The antibody Fv described here covered a largely helical surface of an EthD family reductase from Gammaproteobacteria, where exposed charged and polar side chains lie beside small hydrophobic patches. All structures and effects on binding were inferred by computation, and none was observed in an experiment.

Target sequence: MNSLIVKYKKPDSVDDFMTAYQESHLPKVQQLKGLVSATYYLLDSDEDEFLMCIASFETSEALESALGSDIGQALAAEAEQLATRGLSISTATTYEVLK

Starting heavy and light variable domains: VH: EVQLVESGGGLVKPGGSLKLSCTASGFTFSSYVMSWVRQTPEKRLEWVAFILLSGSLKYYPDTVKGRFTISRDNAENTLYLQMSSLKSEDTAIYYCARVDDDGIQYWGLGTTLTVSS VL: DIQMTQSPSSLSASLGGRVTITCKASQDIQNFLAWYQHKPGKGPRLLIHYANKLQPGIPSRFSGSGSGRDYSFSISNLEPEDVATYYCLQAFGQKSFGAGTKLELK

Predicted structure:
Amino acid sequence: MNSLIVKYKKPDSVDDFMTAYQESHLPKVQQLKGLVSATYYLLDSDEDEFLMCIASFETSEALESALGSDIGQALAAEAEQLATRGLSISTATTYEVLK
Amino acid sequence: EVQLVESGGGLVKPGGSLKLSCTASGFTFSSYVMSWVRQTPEKRLEWVAFILLSGSLKYYPDTVKGRFTISRDNAENTLYLQMSSLKSEDTAIYYCARVDDDGIQYWGLGTTLTVSS
Amino acid sequence: DIQMTQSPSSLSASLGGRVTITCKASQDIQNFLAWYQHKPGKGPRLLIHYANKLQPGIPSRFSGSGSGRDYSFSISNLEPEDVATYYCLQAFGQKSFGAGTKLELK
């Protein structure tokens, strides 16, 4: 299983971020082709890291296909706009410890 | 008015390298996903690469992965395609394109690459 | 990967007539399908997105329909300016184009 990991630094306005994230971003995430699961985390630290999203796909090919789709490209552009103080994007191979 | 102007095409031998450029005007370049799309001599259109707003992510089909690199300079409103290990199959007209929410909305006029002995 | 089968490869029709071009996807693409017009010496022009949504400024004689795997594009009241090659594009996954349809007037 392959995952996309997006981490957001605390934005200039948390309220504006959460409104756009919940009302515009998350509905688009649900439209991604091949998405197995998606979970976001509000991080306990109030320092640099604010929110992390992990989106998982069955294969690296499925992940790349989703990123190359219209929905995937719209999500990526929106994420960069929401991240007024920055974000990081990485991919990972996912291994389950407990099913 | 949105304008995309490609340049840098030419004749290259197999195994050679070439860098294409695309100058953008009439919109905020740094706010858009950008792409390269090519038209083969057989008139097929093939997606070649795309790059996110900051250049944080870049994507390629298997046909060019490892040989082509897309990049952007947001300060100069310029998109690039560095091509290496060129093959005769890479002969095409290469279009610079802006990607909008509803598709690949704006295309340049293209620049021609010919890979021939 | 999602393959698009576009037909016919070429067609010829009279002024004022109607033509229909089809694209079949190798899997359900959930209406993430666009239609492009391409004329020599110009970049492609987006006509229709999301299967049936006409782009601003495109004449209403262009239309699209379909769902699932099967999509159609039609031009009614053909005009000389419609001479072009037309392509479908799926964008549900990694983007891929149909092979194109060359339209000529009789």

Residues are numbered sequentially along each chain, and antibody positions are marked heavy or light. At the outset, heavy CDR-H2 lay against target A76, A77 and E80, while light CDR-L3 met the target around S65 and D70. Each step was built on the best design so far and compared with it.

The first step combined heavy L52→S, heavy S56→T and light F92→Y, whose original residues touched target A76, hydrogen-bonded to target E80 and rested on target K33, respectively. Computed binding went up, and all three were kept. Heavy S52 now hydrogen-bonded to target E80, heavy T56 packed against target I89, and light Y92 stayed on target K33. A small hydroxyl suits a carboxylate, though no substitution could be credited alone.

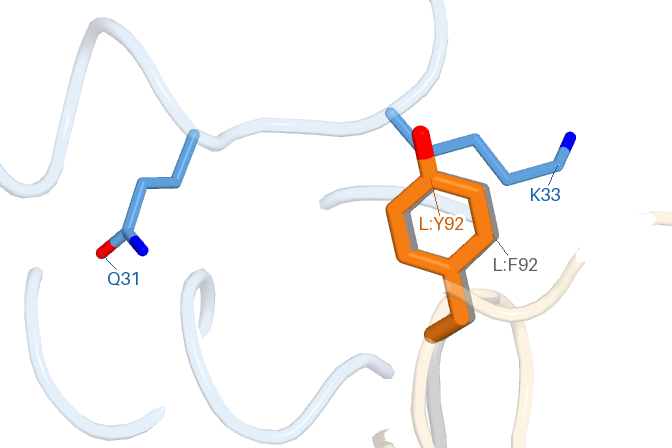
Light F92→Y near target Q31 and K33, with the old side chain gray, the new one orange and target residues blue. Dashes in these pictures mark polar contacts in a single prediction; only those that persist from model to model count as bonds in the text.

Heavy L53→F enlarged a leucine that lay against target A77 and E80. It was predicted to impair binding severely and was dropped. The phenylalanine preserved those contacts and the backbone hydrogen bond to target E80, and also reached target Q81, so the contacts did not explain the loss.

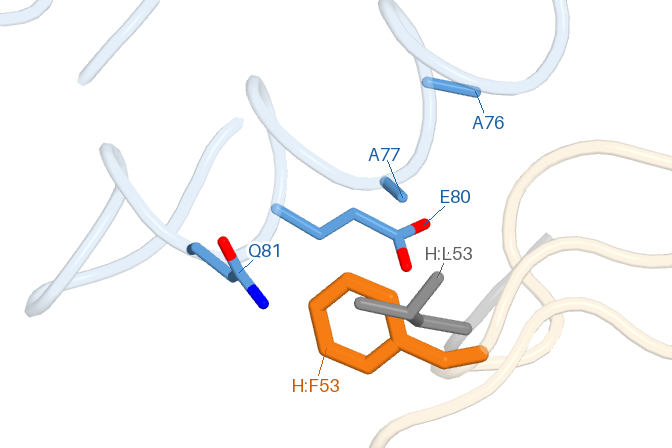
Heavy L53→F with target A76, A77, E80 and Q81.

Light F32→S and light Y92→F altered the rings resting on target I71 and K33, respectively. The predicted effect was strongly negative, and neither was kept. Light F92 still met target K33, but light S32 had no lasting contact. Uncovering the hydrophobic isoleucine was a plausible cause, although the lost tyrosine hydroxyl may also have mattered.

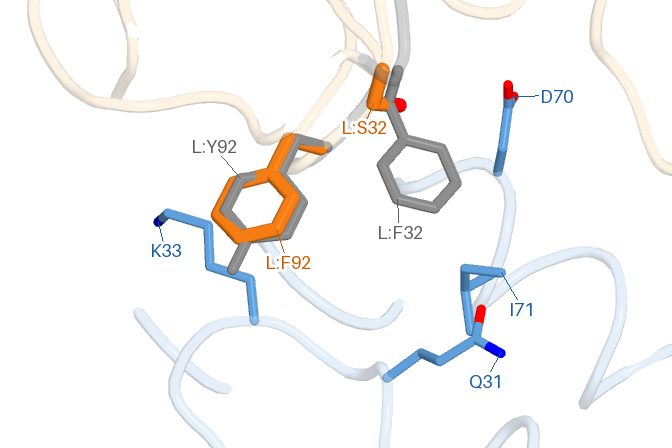
Light F32→S and Y92→F with target Q31, K33, D70 and I71.

Heavy G103→H replaced a glycine grazing target D70, while light K95→Y replaced a lysine that formed a salt bridge with that aspartate and hydrogen bonds to target Q73 and the G68 backbone. The pair was expected to reduce affinity greatly and was discarded. The complex could not be modelled reliably. Tyrosine cannot supply the lysine's charge, and histidine may have crowded the site.

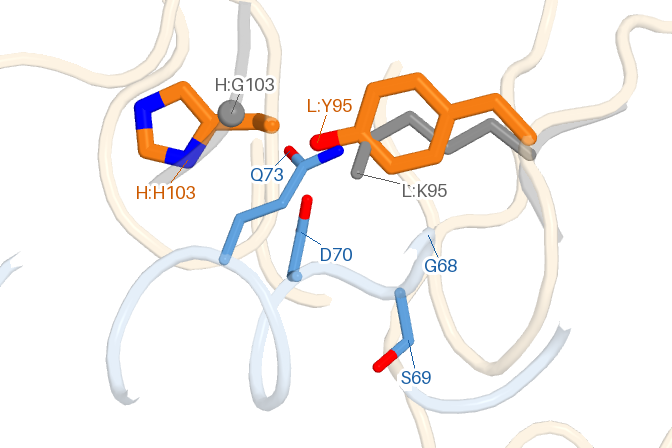
Light K95→Y and heavy G103→H, overlaid on the earlier pose, with target G68, D70 and Q73.

Next came heavy S31→L, at the fringe near target Q81, and light A91→K, where alanine nestled against target D70 with a hydrogen bond between their backbones. This was computed to be highly unfavorable and was set aside. No dependable binding geometry emerged. Despite its complementary charge, lysine may have been too long here, but the leucine could also have contributed.

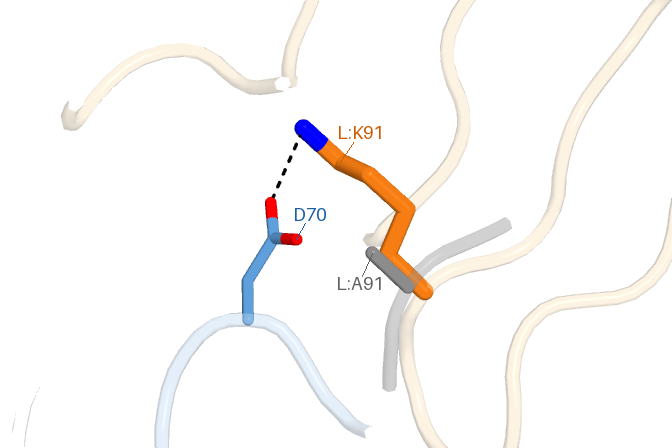
Light A91→K beside target D70.

Heavy F50→E and light Y92→G removed the rings lying against target Q73 and K33, respectively. Computed binding fell sharply, and both were abandoned. The antibody's placement became uncertain, perhaps because two packing surfaces had gone and a negative charge had been added near an acidic site.

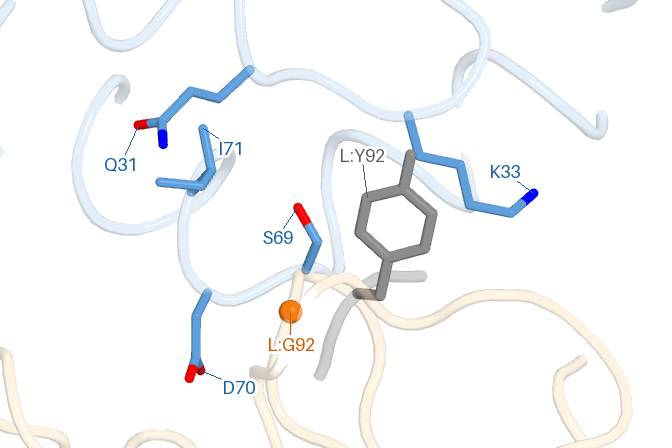
Light Y92→G, overlaid on the earlier pose, with target Q31, K33 and I71.

Heavy T56→D, heavy V99→A and light K95→P changed residues that respectively packed against target I89, brushed target Q73 and paired with target D70. The set was predicted to impair binding badly and was not retained. It gave no trustworthy complex. Possible causes included the lost positive charge, proline's constraint on the loop and an aspartate placed near target E80.

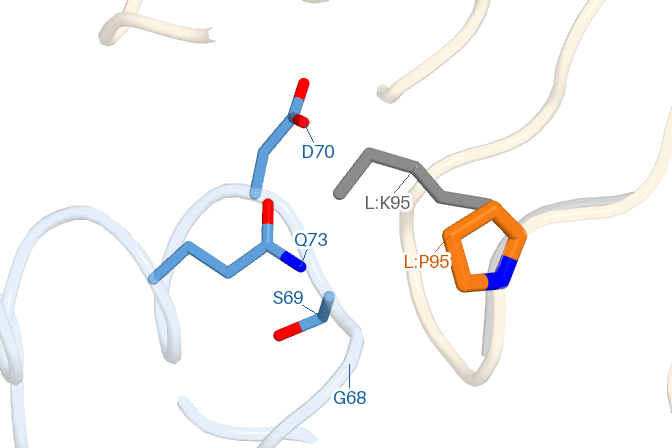
Light K95→P, overlaid on the earlier pose, with target G68, D70 and Q73.

Heavy F50→T changed only the ring against target Q73. Its predicted effect was large and negative, so phenylalanine stayed. Again the binding geometry was unresolved. As threonine is neutral, this suggested that losing the ring's bulk was enough to unsettle the interface.

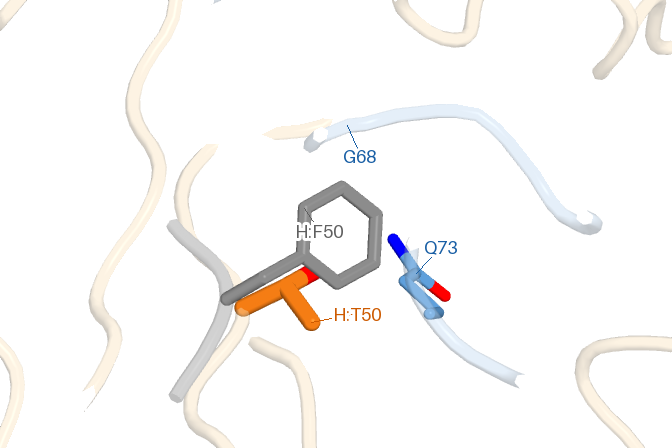
Heavy F50→T with target G68 and Q73.

Light F32→E put a carboxylate in place of the ring on target I71. It was expected to reduce affinity substantially and was rejected. The glutamate sat near target D70, and heavy Y59 lost its contact with target G68. Charge repulsion probably compounded the loss of hydrophobic cover.

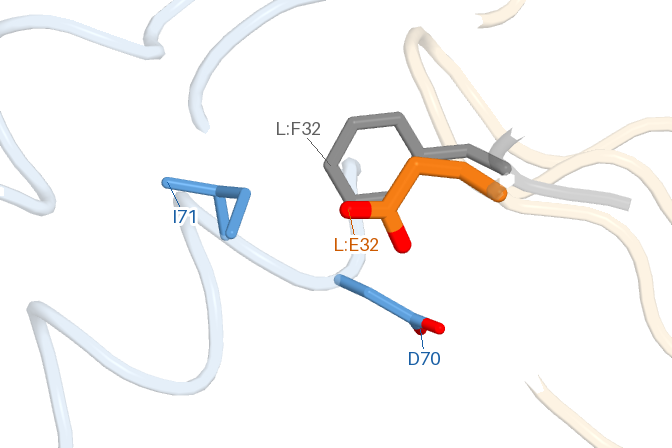
Light F32→E with target D70 and I71.

Heavy L57→F replaced a leucine that, in the best design so far, only skimmed target A76. The substitution was computed to be favorable and was carried forward. The ring spread over target A76, A79, E80, L87 and I89, while heavy T56 gained hydrogen bonds to target E80 and packing against target L87. Phenylalanine apparently filled a mostly hydrophobic space between helix and strand that leucine had left open.

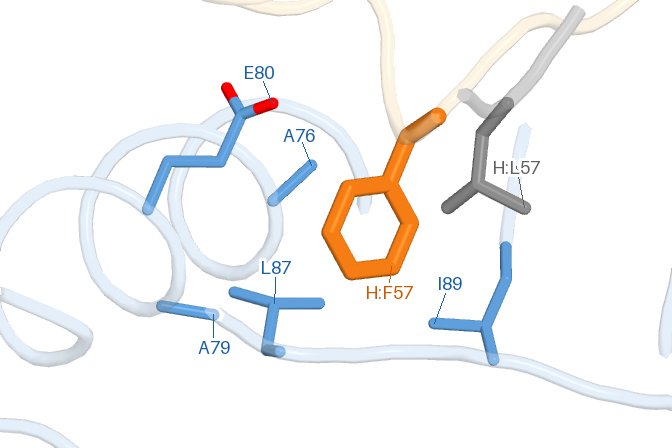
Heavy L57→F with target A76, A79, E80, L87 and I89.

Heavy S52→H exchanged the serine bonded to target E80 for a larger polar residue. Computed binding went down steeply, and serine was retained. Histidine leaned on target A76 instead. Heavy F57 reached target L4, but heavy T56 lost its hydrogen bonds to target E80 and heavy L53 left target Q81. The added bulk probably displaced the loop from the glutamate.

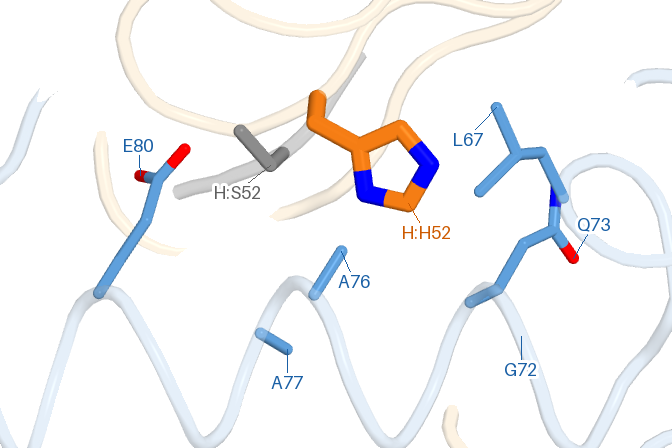
Heavy S52→H with target Q73, A76, A77 and E80.

Heavy F57→W enlarged the ring between helix and strand, together with light Y92→Q at the target K33 contact and light K95→H at the contacts with target D70 and Q73. The combination was expected to reduce affinity markedly and was dropped. With no reliable structure, the cause remained open: tryptophan may have been too large, and histidine, being mostly uncharged, is a poor substitute for lysine.

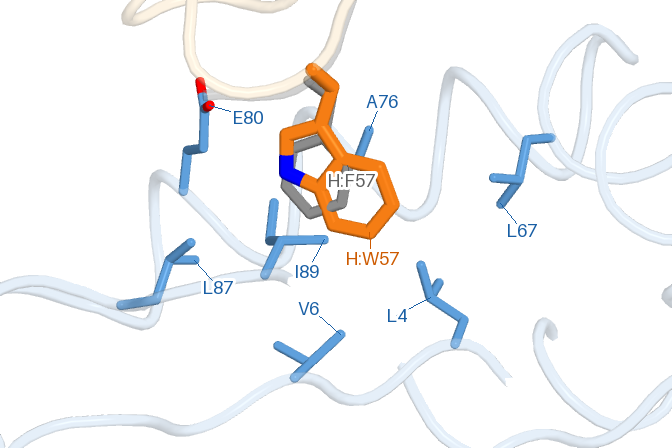
Heavy F57→W with target L4, A76, E80, L87 and I89.

Light F32→Y added a hydroxyl to the ring on target I71. Computed binding was essentially unchanged, so the best design so far stood. Tyrosine kept the packing and hydrogen-bonded to target Q31. An exposed hydrogen bond may gain little because it replaces bonds to water.

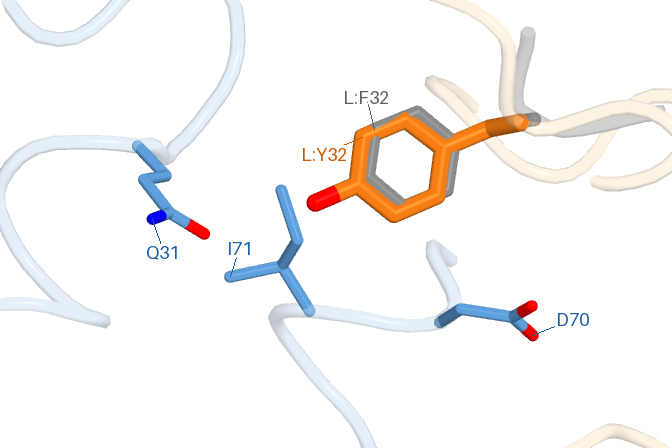
Light F32→Y with target Q31, D70 and I71.

Heavy G55→R, at a glycine just touching target E80, was combined with light Y92→P and K95→P, at the contacts with target K33 and D70. The predicted effect was severely negative, and all were discarded. No convincing arrangement was found. Two prolines may have distorted CDR-L3, besides removing its ring and positive charge.

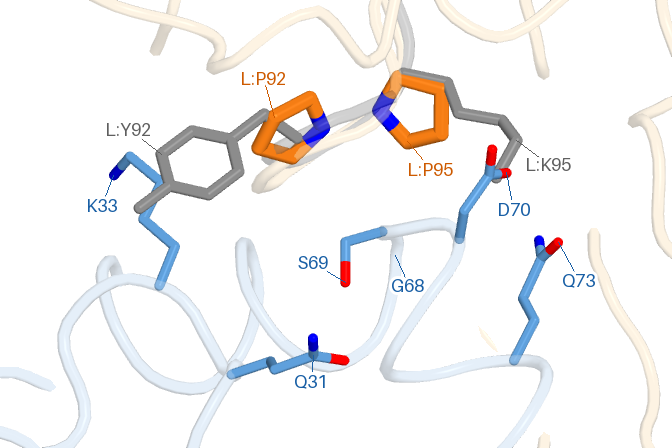
Light Y92→P and K95→P, overlaid on the earlier pose, with target K33, D70 and Q73.

The same positions, facing target E80, K33 and D70, then received heavy G55→Y, light Y92→E and light K95→I. These were computed to be strongly unfavorable and were not kept. The docking was again indeterminate. The salt bridge to target D70 was no longer possible, and the heavy-chain turn may have needed glycine's flexibility.

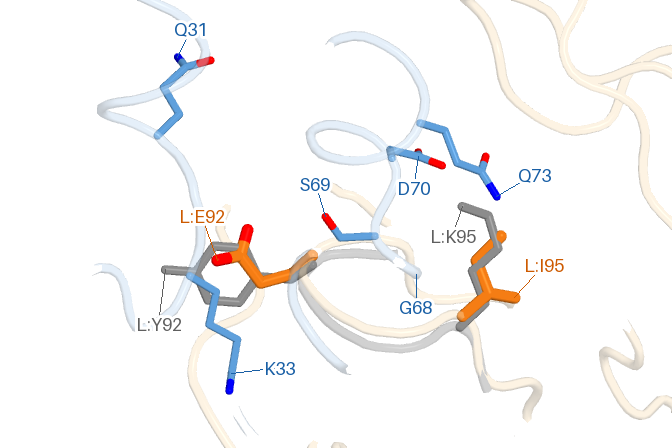
Light Y92→E and K95→I, overlaid on the earlier pose, with target K33, D70 and Q73.

Light F32→Y, on target I71, was paired with light Q94→A, where glutamine lay against target S65 and bonded to it through the backbone. The pair was predicted to improve binding and was adopted. Light A94 preserved those contacts, light Y32 covered target D70 and I71, and heavy D62 no longer sat near the like-charged target E64. Since tyrosine alone had been neutral, the gain probably came from alanine or the combination. Backbone hydrogen bonds need no long side chain.

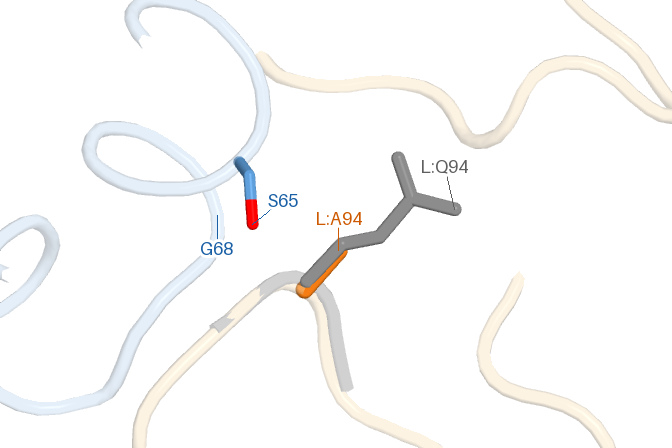
Light Q94→A with target S65 and G68.

Heavy V99→K replaced the valine brushing target Q73, and light A91→S the alanine against target D70. Together they were expected to enhance affinity, and both were kept. Heavy K99 formed a salt bridge with target D70, and light S91 added a hydrogen bond to it while preserving the backbone bond, although light K95 lost its bond to target G68. Better pairing of the aspartate probably explained the gain, but the two contributions were not separated.

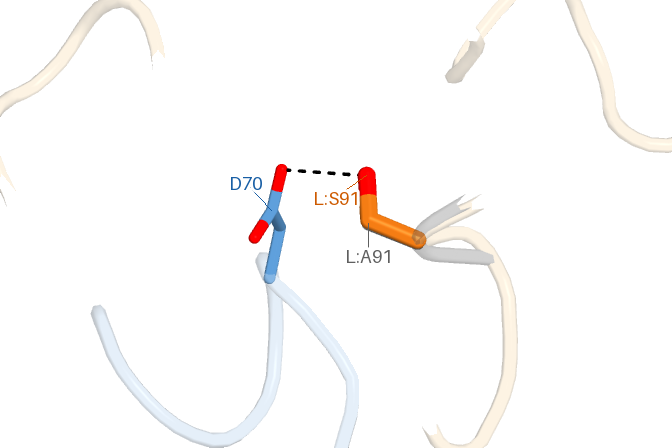
Light A91→S beside target D70.

That step produced the best design overall, with a confidently modelled interface and far better predicted binding than the start. It carried heavy L52→S, S56→T, L57→F and V99→K, and light F32→Y, A91→S, F92→Y and Q94→A.

Final sequences: VH: EVQLVESGGGLVKPGGSLKLSCTASGFTFSSYVMSWVRQTPEKRLEWVAFISLSGTFKYYPDTVKGRFTISRDNAENTLYLQMSSLKSEDTAIYYCARKDDDGIQYWGLGTTLTVSS VL: DIQMTQSPSSLSASLGGRVTITCKASQDIQNYLAWYQHKPGKGPRLLIHYANKLQPGIPSRFSGSGSGRDYSFSISNLEPEDVATYYCLQSYGAKSFGAGTKLELK

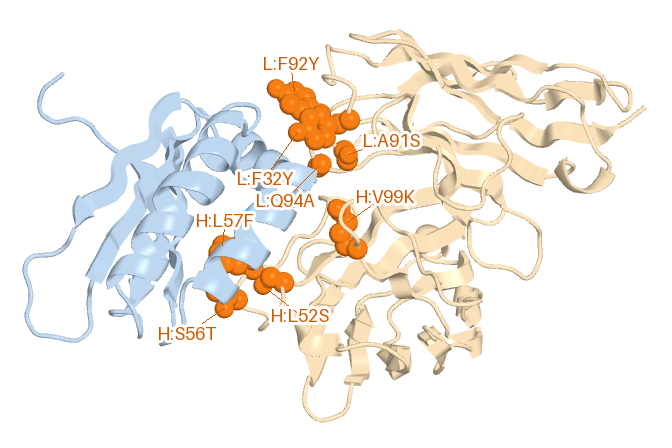
The final complex, with the target pale blue, the antibody pale orange and side chains differing from the start as orange spheres.

The predictions favored a binder that surrounds two target carboxylates with suitable partners. Target D70 was best served by lysines at heavy 99 and light 95 and serine at light 91, and target E80 by the small hydroxyl residues and backbone of heavy 52 to 56. Around them, the models favored phenylalanine at heavy 57 against target A76, L87 and I89, phenylalanine at heavy 50 against target Q73, and aromatic rings at light 32 and 92 against target I71 and K33. Alanine sufficed at light 94.

The predictions argued against bulky rings at heavy 52 or 53, an acidic residue near target D70, and loss of the rings at heavy 50 or light 32. Every variant lacking light K95 also had much weaker predicted binding, although each carried other substitutions.